The target was an acetyltransferase from Streptomyces, possibly a single domain of it: MRKSYAAVLTAVMGAVAVVASTTPSYAAANPASICGSGYSVIDSEKVSNSPAATSYLLWNGSSNCVVTIRAIAGKATLMHAKLRVQGGSWKGDENDYTSYAGPVRAAANGTCVMWGGGINEASYTSGWEHCG

The starting binder was a nanobody, numbered here sequentially along its chain: QVQLVESGGGSVQAGGSLRLSCAASGYTDNIERMAWFRQAPGKGDERVAVIFFDFDSTNYADSVKGRFTISQDNAKNTVYLQMNSLKPEDTALYYCASKDASEPSKTYTNWGQGTQVTVSS

Predicted complex (target, then binder):
């Protein structure tokens, strides 16, 4: 008679509850939430239909931010986000991600930007846009 | 238009090394990235390495991580694949590809003919 392992049963139920409590995936997939306080989406480009993914350009009044987000999280897959302010070099984030690449931020007051992103071999790169 | 020419393939024993080259010519100013692919007999194509020129980022297939290195020489418009610790399963036709930044709907816009790599045990 070994009912002294009620603590073992709580450990098993605790492990299941921990798995169920991974709820903030929508917050991580939201471009404004990823870029941070004060950012609003000002442009977007669907970079792939399969898997579905979209690159977003955001602005907070002084800086741009780029993220590339999958519609549905999945197996870690090559993704990138990139941003270049006129007069500067490209900034980027590229790795095997399950949900999104970025944020990539740069101050862009009064200048144009190029921006973009990709998933697998599919990608988008803008021209010089959003010039002040 | 971009033309891609591979070189450096050949036969080597297991544990050996080879260095592949992919020389790009033509309108190369618009290349976003270049990649090495391989096709082994009876298998589909595998992207083994990619280099992004915009921000100097590289990525590798799990099957080659730690053994292969992609690099570039911008002065020569050339991308390299250093292949170390070669295994018989690395035997394949190796070919490079480039993606133009202006072609968002296509995965890769230009392809080379390939160079054969054979690794004997």

The site lay mostly on the target's strands. Binder residues F52 and F55 covered a patch around target H80, while binder E32 and D54 paired with target K82. Framework residues R47 and K65 formed salt bridges with target E121 and D96, and CDR3 rested against target E121, S123 and Y124. All structures and binding effects were computed rather than measured. Each replacement was made in the best design so far, called the parent.

The first design, E32Y, replaced a CDR1 glutamate that paired with target K82 and hydrogen-bonded to target S123 and T125. The predicted outcome was looser binding. The variant could not be placed reliably on the target, plausibly because tyrosine had no charge to offer the lysine.

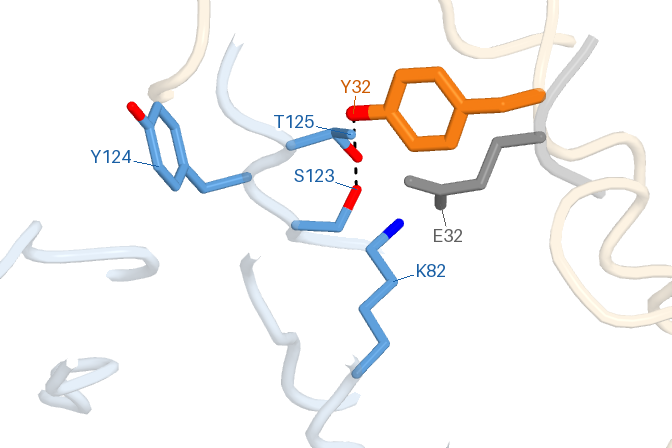
E32Y beside target K82, S123, Y124 and T125, with the old side chain gray, the new one orange and target residues blue. Only one of the repeated predictions is pictured each time, with dashes for its possible hydrogen bonds; the text counts only contacts that most of the models share.

T58K changed a CDR2 threonine that only grazed target E94. Against the target, this variant was predicted to perform on par with the parent, which was retained. The lysine also just grazed E94, forming no salt bridge despite its opposite charge.

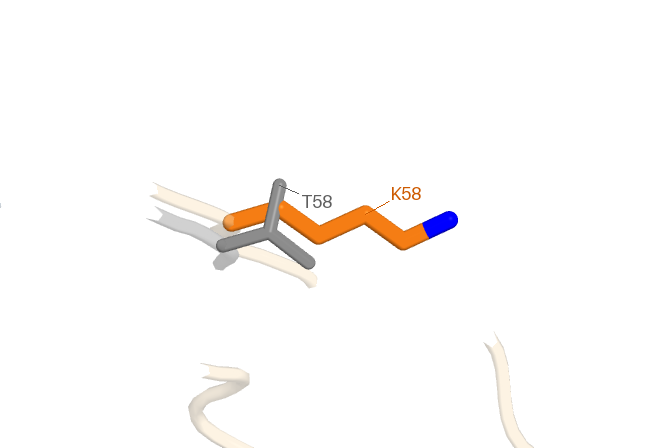
T58K, with no target residue near enough to draw.

A101V enlarged a CDR3 alanine in marginal contact with target T125. Compared with the parent, the variant was computed to bind far more tightly, and it became the new parent. Valine itself still made little contact. Elsewhere, binder V50 gained packing against target L78, binder D54 against target K82, and binder N59 a hydrogen bond to target E94, while some other contacts were lost. The branched side chain may have acted indirectly, by changing how the loop seated the binder.

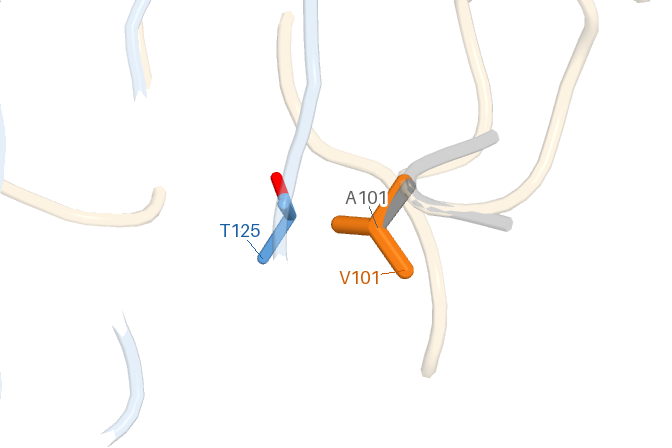
A101V beside target T125.

E103D shortened a CDR3 glutamate that had no lasting contact with the target. With this replacement introduced, predicted binding improved, and it was carried forward with A101V. Aspartate also stayed clear of the target, but binder F37, R47 and K106 gained packing against target E121, L78 and E45, respectively. Since the charge was unchanged, a shift in loop shape seemed the likelier cause.

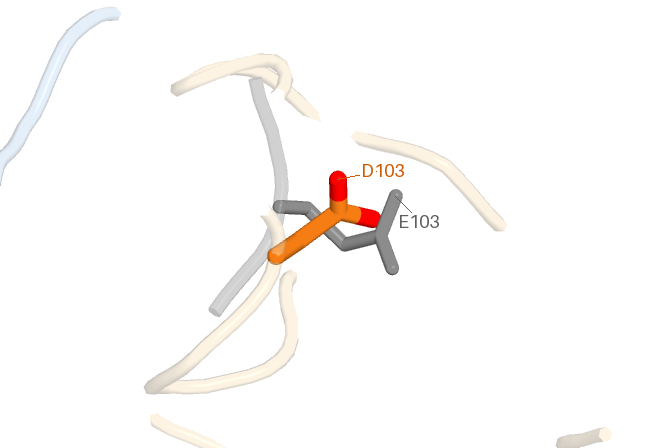
E103D, with no target residue near enough to draw.

T109N altered another CDR3 residue without a steady target partner. Were it made, the prediction ran, binding would probably be compromised. Asparagine found no partner either. Binder R33 lost a hydrogen bond to the backbone of target N120, and binder F55 lost contact with target W90, but nothing at the replaced position explained the result.

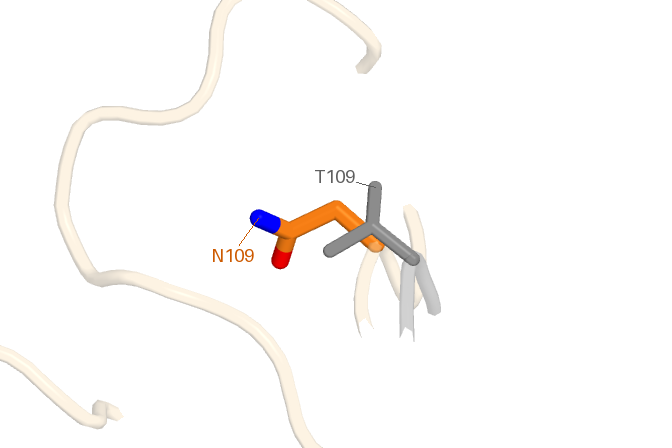
T109N, with no target residue near enough to draw.

K106T replaced a CDR3 lysine that lay against target E45, V47, S123 and Y124, forming a salt bridge with E45 and a backbone-to-backbone hydrogen bond with S123. For this variant, the modelled interface bound worse. Threonine merely brushed target E121 and A122, and presumably lacked both the reach to span that surface and the charge to pair with E45.

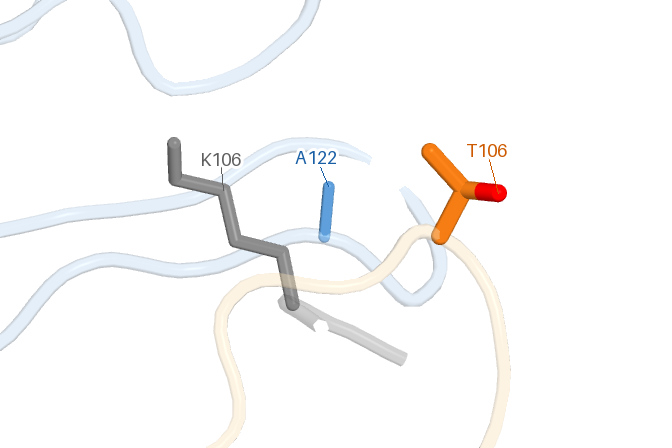
K106T near target A122, with the old binder laid onto the new pose.

R33T replaced a CDR1 arginine that hydrogen-bonded to target S123 and the backbone of target N120. The computed result was a much looser binder, for which no dependable pose emerged. Arginine carries several hydrogen-bond donors at the end of a long chain, and threonine was probably too short to reach the same acceptors.

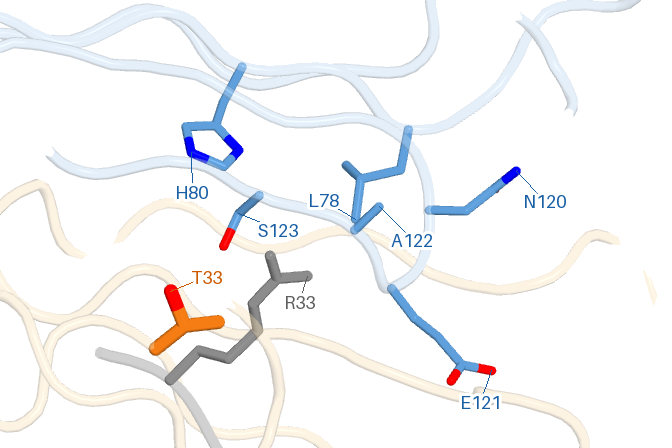
R33T among target L78, H80 and N120 to S123.

V50I added a methylene group to a CDR2 valine resting on target L78. The variant's predicted performance against the target matched the parent's, and valine was kept. Isoleucine made the same contact, suggesting that there was room for the extra carbon but little to gain from it.

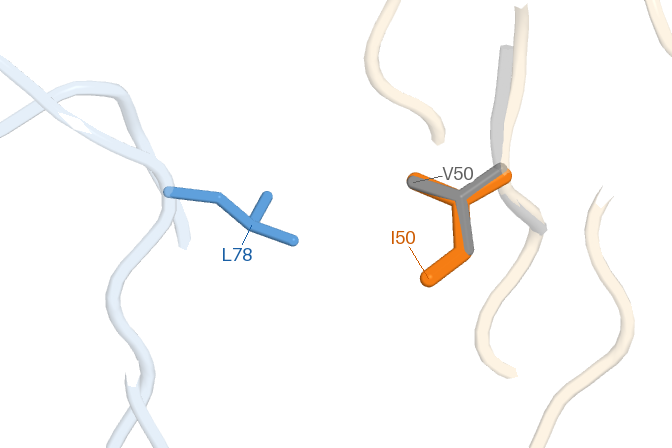
V50I beside target L78.

F55N exchanged the CDR2 phenylalanine that lay across target H80, K82, W90, G92 and E94. Set against the parent, the variant was expected to bind far more weakly. Its position on the target became uncertain. A small polar amide probably could not replace a broad ring that covered aromatic neighbours, the opening over a glycine and the aliphatic stems of charged residues.

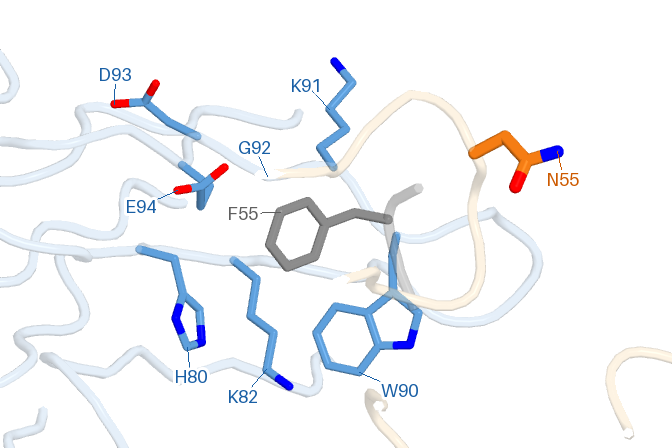
F55N among target H80, K82, W90, G92 and E94, with the variant laid onto the earlier design's pose.

S57T added a methyl group to a CDR2 serine that hydrogen-bonded to target E94. Once it was introduced, predicted binding weakened greatly. Threonine kept the hydrogen bond, but neighbouring binder N59 lost both its bond and its packing with E94. The added branch may have crowded a closely fitted polar cluster.

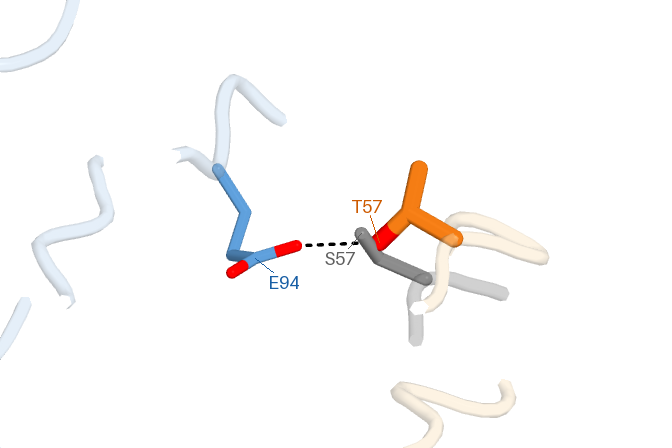
S57T beside target E94.

R33S returned to the arginine that bonded to target S123 and the N120 backbone. If this replacement were made, binding was predicted to suffer severely. As with threonine, no reliable complex was obtained, which strengthened the inference that a short hydroxyl side chain could not stand in for the guanidinium group.

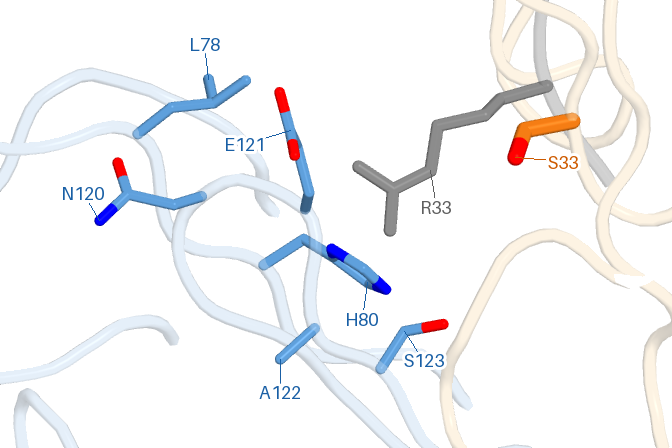
R33S among target L78, H80 and N120 to S123.

Y108L replaced a CDR3 tyrosine that both leaned on target E121 and hydrogen-bonded to it. For this variant, the interface was computed to bind better, and Y108L joined A101V and E103D in the parent. Leucine kept the packing without the hydrogen bond. Binder K106 gained a bond to the backbone of target K46, although some CDR1 and CDR2 contacts lapsed. The tyrosine hydroxyl was apparently dispensable, and the smaller side chain may have let CDR3 settle more favourably.

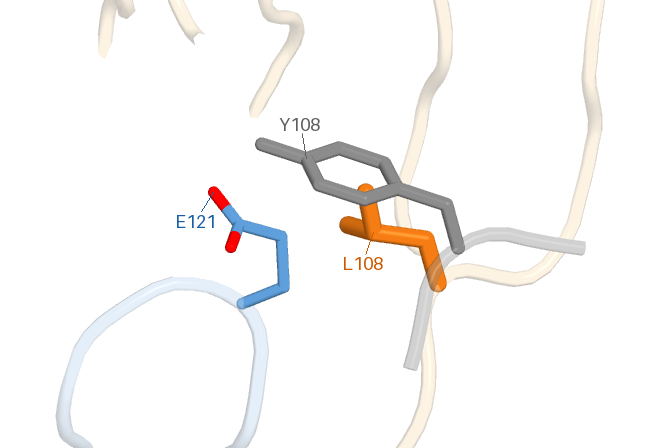
Y108L beside target E121.

D103Y put an aromatic ring in place of the CDR3 aspartate, which had no persistent target contact. The prediction was for a looser binder than the parent. Tyrosine reached target M114, S126 and G127, but hydrogen bonds were rearranged elsewhere, and binder K106 lost its backbone pairing with target S123. The new contacts may have come at the cost of pulling the loop out of register.

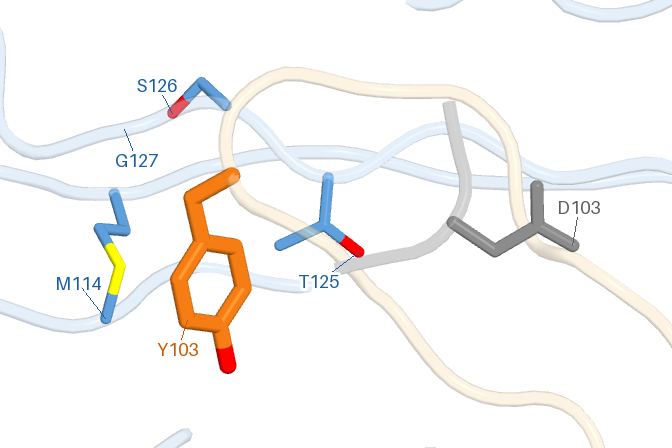
D103Y near target M114, T125, S126 and G127, with the old binder laid onto the new pose.

S57L substituted a larger, nonpolar residue for the serine bonded to target E94. Against the target, the variant performed worse than the parent in the computation. Leucine touched E94 but could not hydrogen-bond to it. Binder D54 also lost its salt bridge with target K82, and binder F55 its contact with target H80, as though the bulk had displaced CDR2.

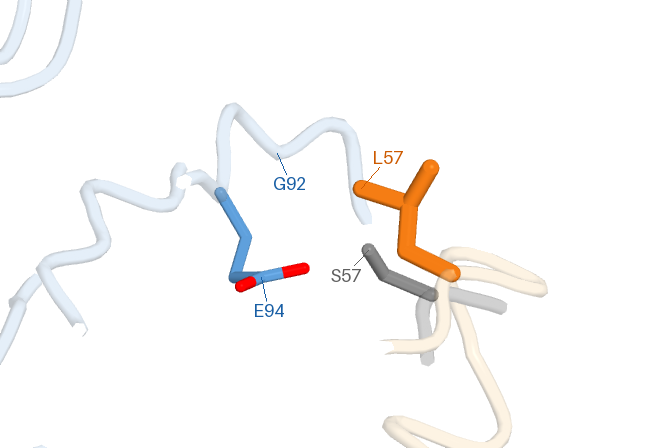
S57L beside target G92 and E94.

S57P replaced the same serine, the partner of target E94, with proline. Relative to the parent, its modelled binding was far weaker. Proline lay against E94 without a hydrogen bond, and binder R47 lost its packing on target E121. Taken with threonine and leucine, this suggested that the position needed serine's small size and conformational freedom, and that a hydroxyl alone was insufficient.

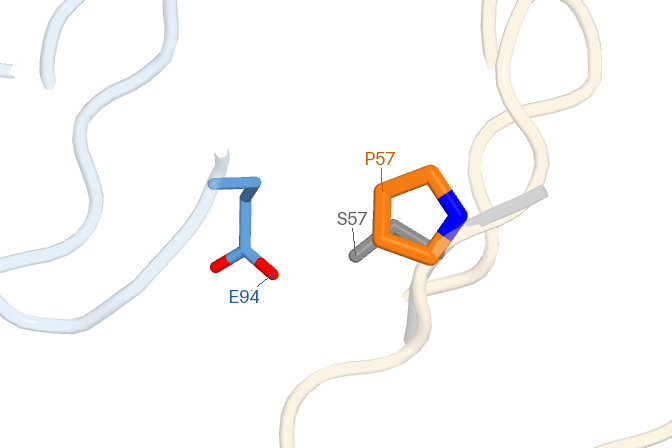
S57P beside target E94.

E32G removed the side chain that, in this parent, paired with target K82 and hydrogen-bonded to target T125. With glycine introduced, binding was expected to weaken sharply, and the binder had no trustworthy placement. Both a large and a minimal uncharged residue had now fared poorly here, pointing to the carboxylate as the feature that probably mattered.

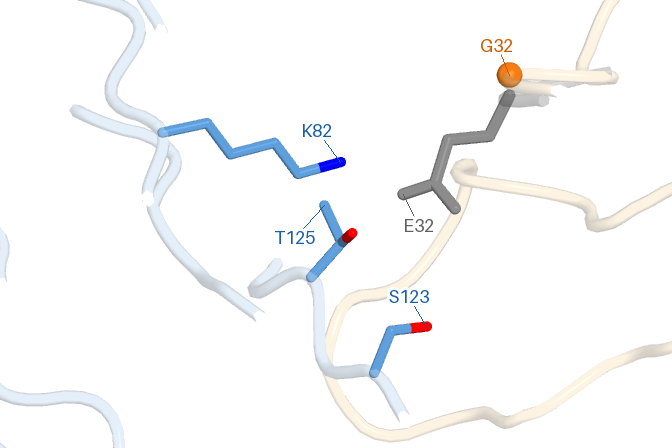
E32G near target K82, S123 and T125, with the variant laid onto the earlier design's pose.

The best design overall carried A101V, E103D and Y108L. Its interface was modelled with confidence, and it was predicted to bind far better than the starting nanobody.

Its sequence was: QVQLVESGGGSVQAGGSLRLSCAASGYTDNIERMAWFRQAPGKGDERVAVIFFDFDSTNYADSVKGRFTISQDNAKNTVYLQMNSLKPEDTALYYCASKDVSDPSKTLTNWGQGTQVTVSS

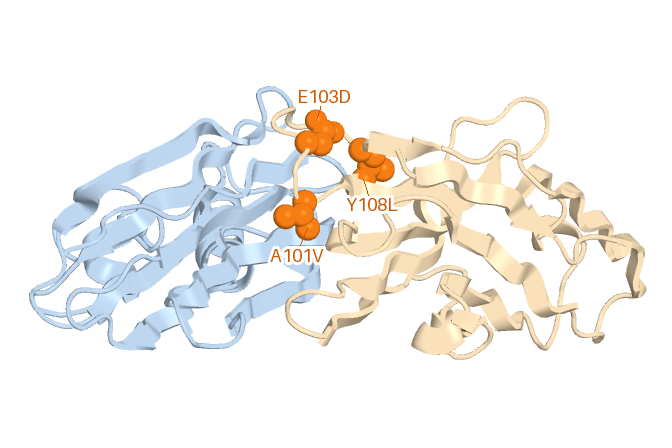
The whole final complex, with the target pale blue, the binder pale orange and the side chains that differ from the start as orange spheres.

The predictions favoured a binder with a broad aromatic anchor and well-matched polar contacts around it. Position 55 called for a ring over target H80 and W90, position 32 for a carboxylate facing target K82, and position 33 for a long hydrogen-bond donor reaching target S123 and the nearby backbone. Serine suited position 57, beside target E94, and lysine suited position 106, stretching across target V47 and Y124 to E45. Either valine or isoleucine served at position 50, against target L78. The salt bridges from binder R47, D54 and K65 were also present in the final model, although those residues were never varied.

The predicted gains all came from modest changes in CDR3: valine at 101, aspartate at 103 and leucine at 108, the first two apparently acting indirectly. The predictions argued against shortening or neutralising the charged residues at 32, 33 and 106, giving up the ring at 55, enlarging position 57, or placing asparagine at 109. They also disfavoured a bulky ring at 103, even though it touched the target where aspartate did not.